Client: How does a nanobody grip a surface where hydrophobic side chains lie among charged ones and exposed backbone? My target is a cobalamin biosynthesis protein from an uncultured Pelagimonas species.

Target: MERHPMKVVGVGYRSGAGMSALKDAVDTAGTGAEAIAVSDHKTDLAAVTDLATTLKIPLITVSQVDLEKQTTLTQSPRQQERFGVGSLAEAVALAAAGPNARLLGPRVISSCGMATAAFAEGHTP

Starting nanobody: EVQLVESGGGLVQPGGSLRLSCAASDYTVSTNLTGWYRQAPGKGREFVAAIYSSGNTIYADSVKGRFTISRDNSKNTVYLQMNSLRAEDTAVYYCAAFSSTGGGAVYWGQGTQVTVSS

In silico complex, binder last:
Amino acid sequence: MERHPMKVVGVGYRSGAGMSALKDAVDTAGTGAEAIAVSDHKTDLAAVTDLATTLKIPLITVSQVDLEKQTTLTQSPRQQERFGVGSLAEAVALAAAGPNARLLGPRVISSCGMATAAFAEGHTP
Amino acid sequence: EVQLVESGGGLVQPGGSLRLSCAASDYTVSTNLTGWYRQAPGKGREFVAAIYSSGNTIYADSVKGRFTISRDNSKNTVYLQMNSLRAEDTAVYYCAAFSSTGGGAVYWGQGTQVTVSS
């Protein structure tokens, strides 16, 4: 069975963030995502679902257990306290891209401050 | 371990149809996101279609209206019905499984070749 690396963009956002804030963060963070990842704690998925539809790629949810396993480049005391990770966007990207995933960069923040994004890529052994 | 077995590829003329299957084991299609990606020679992999646990679907623009993703939960299998095939659909098609118990981690099948040629 052959495994192929997947490039994933992970996103985080504040309540009320629109698709434009998410897209700004994603476009700034990188290109070529094959899926978008978000924490399964998010209850308002309208904007991120709109983005996934616009980009024509699937939306993946990531469990708390898998978020906690990730080592992130960016640290946020609020995210650490709430989710046990330094950056939600980085953690969801790493989890969704696979157990050997690596960040392609630290998270970026949209110009409005409402959304974050980070890219990760899985690796074949 | 999650295993995915794709089948149904082959050689077909433009305008023809094929139905791809992805039979899964150690993975439940009804509770997870499962999809199809493809890779043509010399090109990067691209998303084709996916079906969410809810049954909702998403398609790449290049295939919308021509391809239909579906599943049969009793057989733990996801299908891709490909109609009105074009030369640019020629690719290796891969089933991708995103396991919720693995935090969305992706698992890939070995792929099945689809060749559209006159």

Consultant: It has to cover the hydrophobic groups while finding partners for the polar ones it buries. Initially, binder Leu33 and Phe98 rest against target Pro58 and Ile60 respectively, and binder Asp61 forms a salt bridge with target Lys56. Numbering is sequential along each chain, not by an antibody scheme. All structures and binding changes here are computed, not measured.

Client: Suppose I swap in I58V, in CDR2. Is that an upgrade?

Consultant: No, a predicted downgrade. Binder Ile58 only grazes target Ala52, Thr53, Lys56 and Ile57, yet valine, one carbon shorter, leaves no reliable pose. Such light contacts do not readily explain the loss.

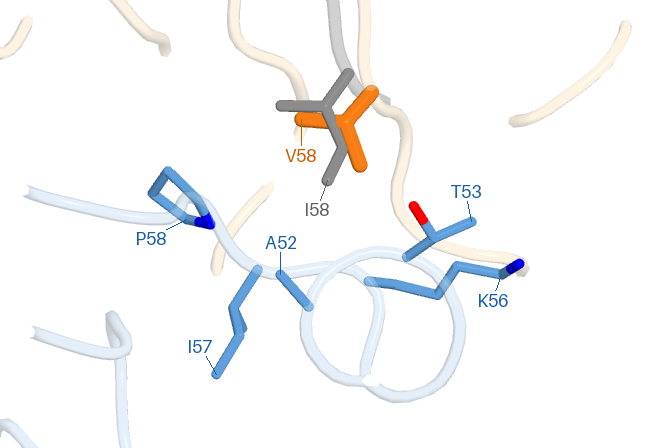
I58V beside target Thr53, Lys56 and Ile57, with the old side chain gray, the new one orange and target residues blue. Here and below, any dashes link polar atoms that lie close in one sampled model; the description keeps to bonds found in a majority of the models.

Client: Would I58K hold the target more firmly?

Consultant: No, far less firmly in the prediction, again without a dependable pose. Lysine could bring a positive charge near target Lys56. Taken with valine, this suggests that both isoleucine's size and its hydrophobicity matter, so it stays.

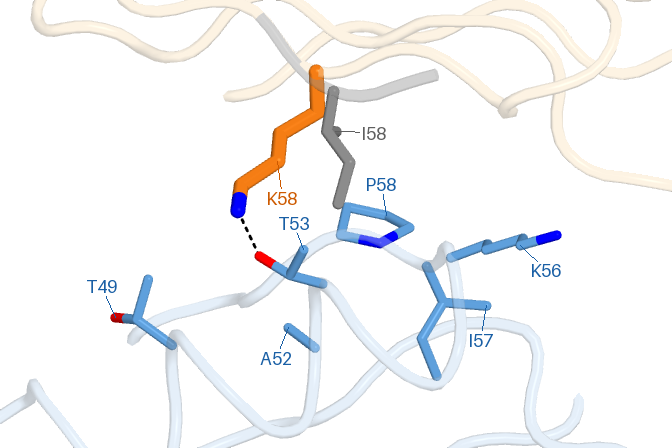
I58K near target Thr53, Lys56 and Ile57.

Client: Does Y59F/A105G/Y107F make the binder stick better?

Consultant: Yes, predicted binding improves, and this becomes the parent sequence. In CDR2, position 59 brushes target Lys56 either way. In CDR3, Gly105 makes a backbone hydrogen bond with target Ala95, which alanine only skimmed, while Phe107 gives up tyrosine's packing on target Arg3. Glycine's flexibility may let the loop approach, but no edit can be credited alone.

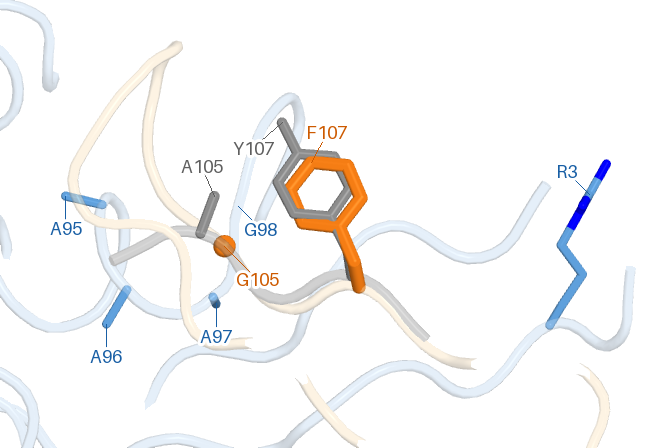
A105G and Y107F with target Arg3, Ala95 and Ala96.

Client: Is binding impaired by L33F, in CDR1?

Consultant: Not at all; the model has it enhanced. Leucine lies against target Pro58, whereas the broader ring covers Ile57 too, plausibly burying more hydrophobic surface. The pose shifts: binder Tyr52 gains hydrogen bonds to the backbone of target Ala52 and Thr53, while framework Tyr37 and Arg45 lose contacts. Phe33 is carried forward.

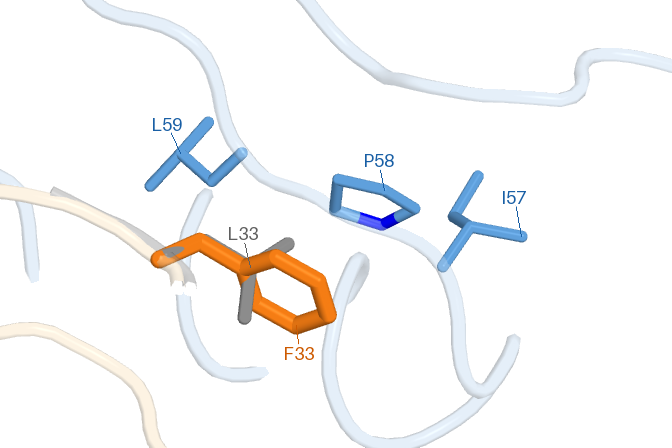
L33F against target Ile57 and Pro58, with the old binder laid onto the new pose.

Client: Is binding lower or higher after F33Y/G103N?

Consultant: Higher, as predicted, and this is the new parent sequence. Tyr33 keeps the packing on target Ile57 and Pro58. In CDR3, Gly103 made only fleeting contact, while Asn103 hydrogen-bonds to target Gln70 and pairs its backbone with Gly98. Binder Ser100, Gly104 and Val106 gain bonds to the target backbone, though Gly105 loses one. The new bonds point toward asparagine, but the edits are not separated.

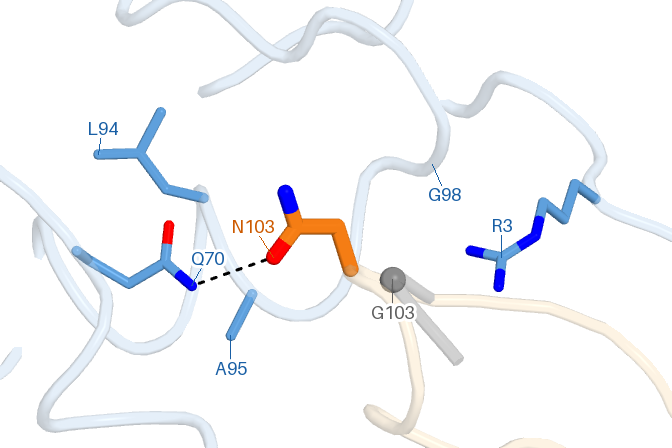
G103N near target Gln70, Ala95 and Gly98.

Client: Would F107L be an upgrade?

Consultant: No, a large predicted downgrade. Binder Phe107 now rests on target Met1, and leucine touches both Met1 and Glu2. However, CDR3 rearranges, gaining some backbone bonds but losing those from binder Thr101, Asn103 and Gly104 to target Asp66, Gln70 and Ala95. The ring may help position the loop.

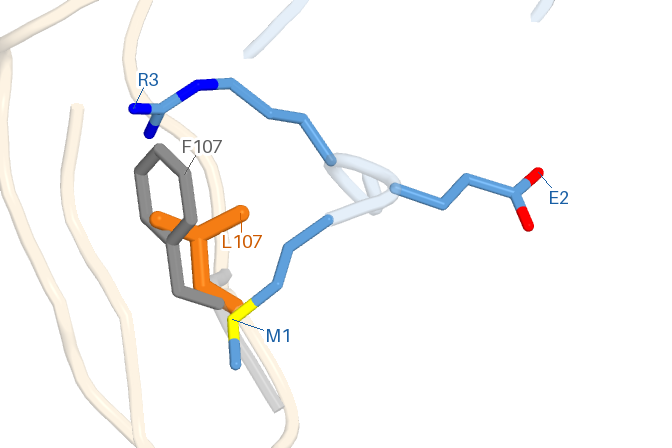
F107L beside target Met1, Glu2 and Arg3, with the old binder laid onto the new pose.

Client: With F98I/N103W, does the binder hold on more firmly?

Consultant: No, the expected hold is far weaker, and no trustworthy pose emerges. In CDR3, Phe98 spans target Met6, Pro58 and Ile60, which isoleucine may be too small to do. Tryptophan also replaces the compact amide that bonds to target Gln70. Either could be responsible.

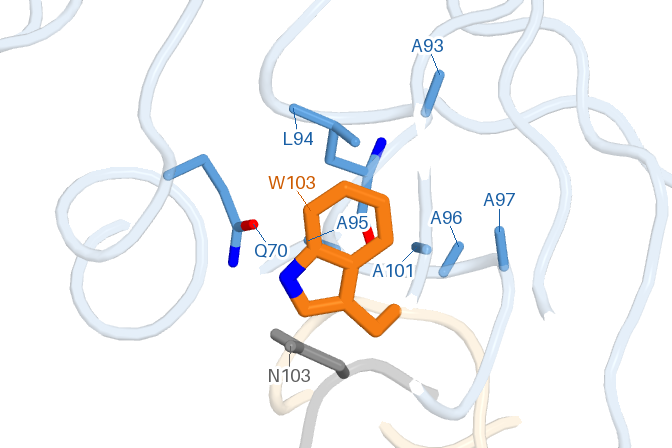
N103W near target Gln70, Leu94 and Ala95, with the mutant laid onto the parent's pose.

Client: Does N103H alone make it stick better?

Consultant: No, it makes predicted binding worse. Histidine preserves the backbone bond with target Gly98 but loses the hydrogen bond to Gln70. Polarity alone seems insufficient; asparagine probably supplies the reach and angle that suit Gln70.

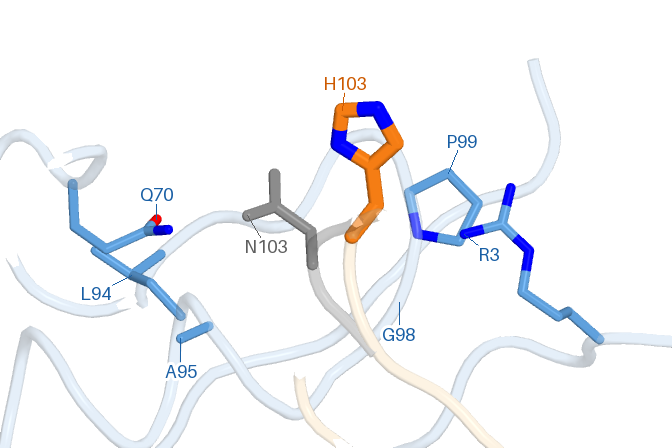
N103H near target Gln70 and Gly98.

Client: Is binding impaired by Y33M/N103Q?

Consultant: Yes, severely in the model, which cannot place the binder with confidence. Methionine replaces the flat ring on target Ile57 and Pro58 with a flexible chain. Glutamine retains an amide but extends it by one carbon, perhaps overshooting target Gln70. Their effects cannot be untangled.

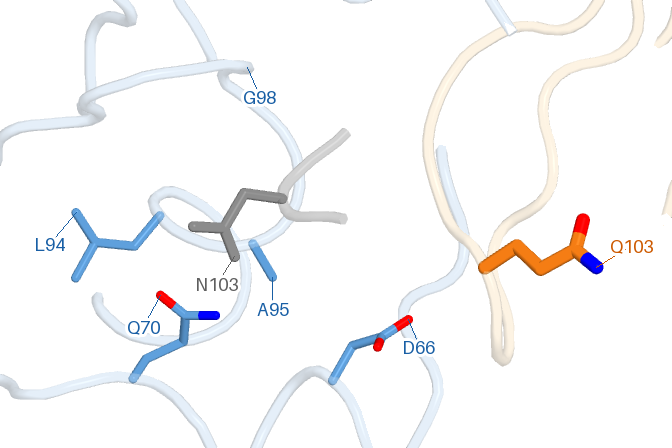
N103Q near target Gln70 and Gly98, with the mutant laid onto the parent's pose.

Client: Is binding lower or higher with T31I/Y52H/G102L?

Consultant: Predicted to be much lower, with no settled pose. Thr31 in CDR1 hardly meets target Thr61, but Tyr52 in CDR2 packs against target Thr49, Ala52, Thr53 and Leu59 and bonds to the backbone of Ala52 and Ile57. Histidine may fall short there. Leucine could also restrict CDR3 at Gly102, whose backbone bonds to target Arg3.

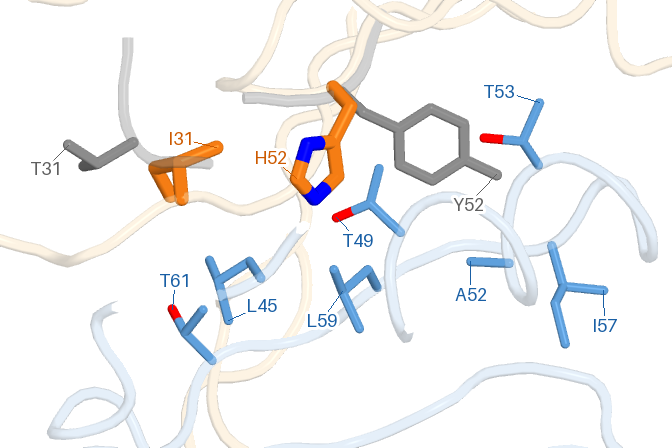
Y52H and T31I with target Ala52, Thr53, Leu59 and Thr61, the mutant laid onto the parent's pose.

Client: Suppose I use S100T, in CDR3. An upgrade?

Consultant: No, a steep computed downgrade. Serine nestles against target Val62 and hydrogen-bonds to Asp66 and the backbone of Ser63. Threonine keeps Val62 and Asp66 and adds packing on target Ala95 and Ala96, but loses the Ser63 bond. Binder Thr101 and Asn103 also release target Asp66 and Gln70. The extra methyl seems to displace the loop, and new contacts elsewhere do not compensate.

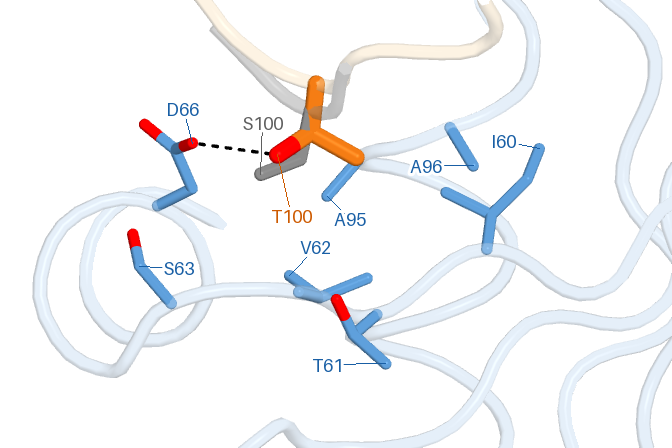
S100T among target Val62, Ser63, Asp66 and Ala95.

Client: Would Y33G/S54A/F98V give a firmer hold?

Consultant: No, a far looser one is predicted. Gly33 abandons target Ile57 and Pro58, and Ala54 in CDR2 loses serine's glancing contact with target Thr49. Val98 trades packing on target Met6, Pro58 and Ile60 for a backbone bond with Thr61. The binder shifts, and its Tyr52 loses contacts too. Removing both rings probably leaves the hydrophobic patch poorly covered.

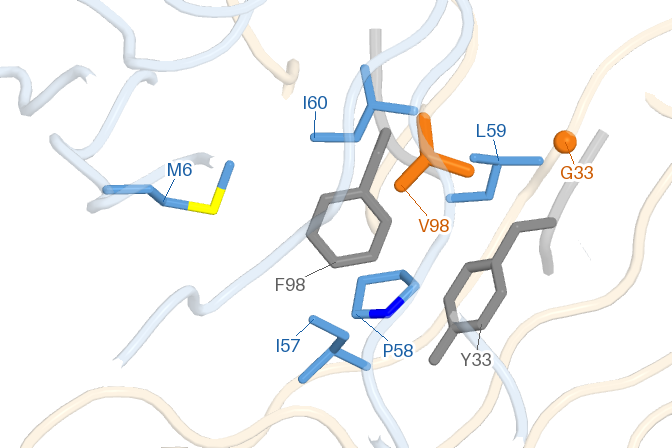
F98V and Y33G with target Met6, Ile57, Pro58 and Ile60.

Client: Does S54D/S100R/F107Y help it stick?

Consultant: No, modelled binding is much worse, and the pose is uncertain. Arginine might seem a partner for target Asp66, but it is far bulkier than the serine fitted there. Asp54 adds charge near target Thr49, and Tyr107 adds a hydroxyl to the ring on target Met1. Crowding at 100 would agree with the threonine result, though it is not isolated.

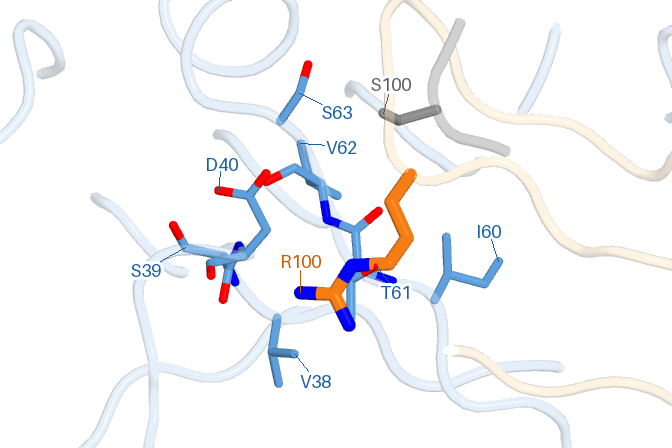
S100R near target Ile60, Val62 and Ser63, with the mutant laid onto the parent's pose.

Client: Is binding impaired by F98M/S100K/G105N?

Consultant: Yes, heavily, by prediction, and no convincing pose remains. Methionine removes the ring on target Met6, Pro58 and Ile60, while lysine removes the hydroxyl beside target Ser63 and Asp66. Gly105 only skirts the target's N-terminus, but asparagine could limit how the loop bends. Any of these may contribute.

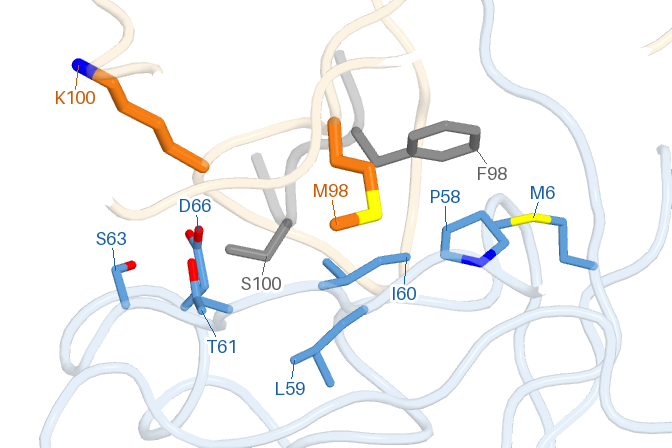
F98M and S100K with target Met6, Ile60 and Asp66, the mutant laid onto the parent's pose.

Client: Lower or higher binding after V106G, in CDR3?

Consultant: Far lower in the model. Valine's backbone pairs with target Glu2, whereas glycine's pairs with His4. Despite gains elsewhere, binder Asn56, Ser100 and Thr101 lose bonds to target Thr53, Ser63 and Asp66. Valine's branched side chain may keep the loop from slipping.

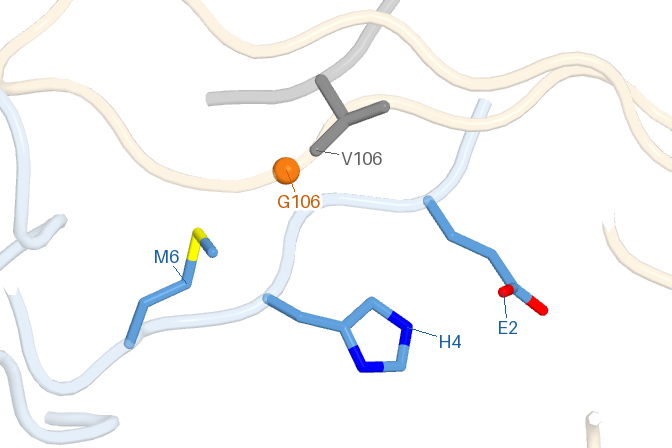
V106G beside target Glu2, His4 and Met6.

Client: Is G105Y/F107V an upgrade?

Consultant: No, a major predicted downgrade, without a credible pose. Tyrosine puts bulk where glycine lightly meets target Met1, Glu2 and Arg3, and valine removes the ring on Met1. The latter echoes the leucine result, but either edit could upset the loop.

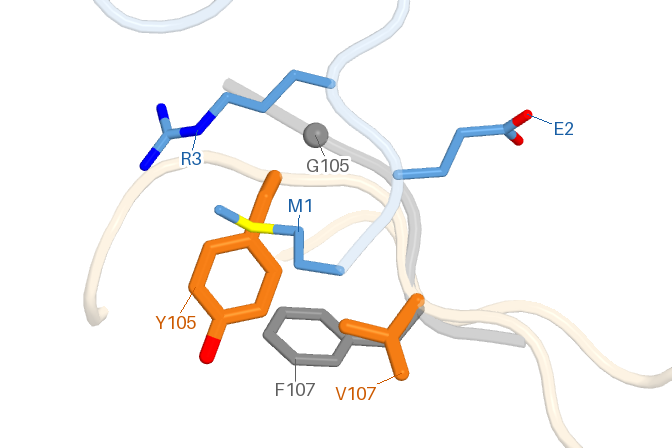
G105Y and F107V by target Met1, Glu2 and Arg3, with the mutant laid onto the parent's pose.

Client: Would G104M hold on more firmly?

Consultant: No, far less firmly, says the model, which finds no reliable pose. Binder Gly104 pairs its backbone with target Ala95. That close approach may leave no room for methionine, or require a bend that glycine adopts more easily.

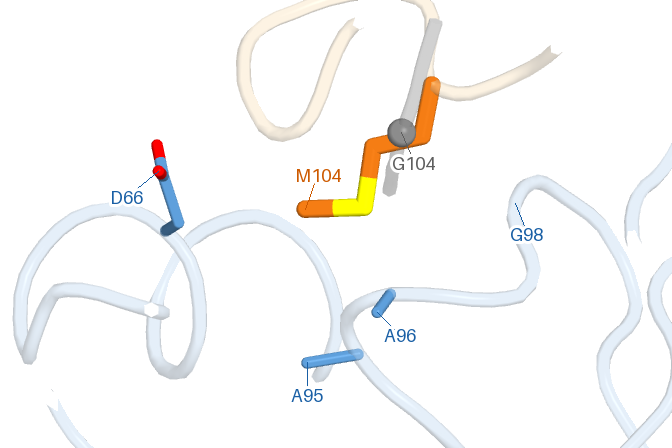
G104M near target Asp66, Ala95 and Ala96.

Client: Which design comes out best overall?

Consultant: The one carrying L33Y/Y59F/G103N/A105G/Y107F. Its predicted binding is far better than the starting design's, and its modelled interface is confident.

Best design: EVQLVESGGGLVQPGGSLRLSCAASDYTVSTNYTGWYRQAPGKGREFVAAIYSSGNTIFADSVKGRFTISRDNSKNTVYLQMNSLRAEDTAVYYCAAFSSTGNGGVFWGQGTQVTVSS

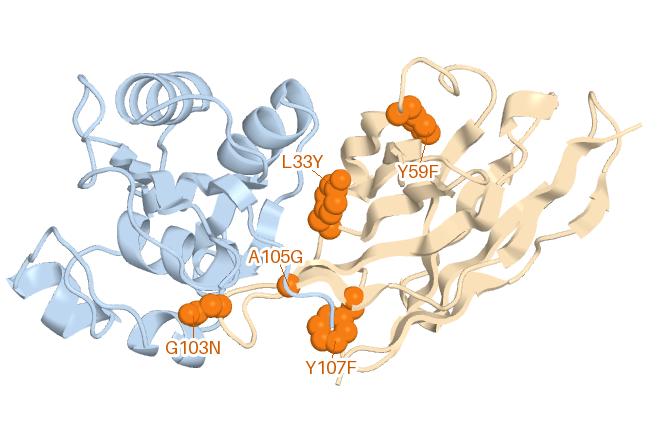
The whole final complex, with the target pale blue, the binder pale orange and side chains that differ from the start as orange spheres.

Client: So what does this target want from a binder?

Consultant: The predictions favor aromatic cover for its hydrophobic patch: tyrosine or phenylalanine at binder position 33 on target Ile57 and Pro58, and Phe98 on target Met6, Pro58 and Ile60. Beside them, binder Tyr52 and Ile58 fit the helix around target Thr53, and binder Asp61 pairs with target Lys56. The case for Phe98 and Tyr52 rests on contacts and combined edits.

In CDR3, they favor small, precisely placed polar groups: Ser100 for target Ser63 and Asp66, and Asn103 for target Gln70. Binder Gly104 lies close to target Ala95, while binder Val106 and Phe107 meet the target's N-terminus. They argue against shortening or charging position 58, enlarging 100 or 104, trimming 106 to glycine, and removing the ring at 107. Extra contacts appear to be a poor trade when they cost the loop its hydrogen bonds.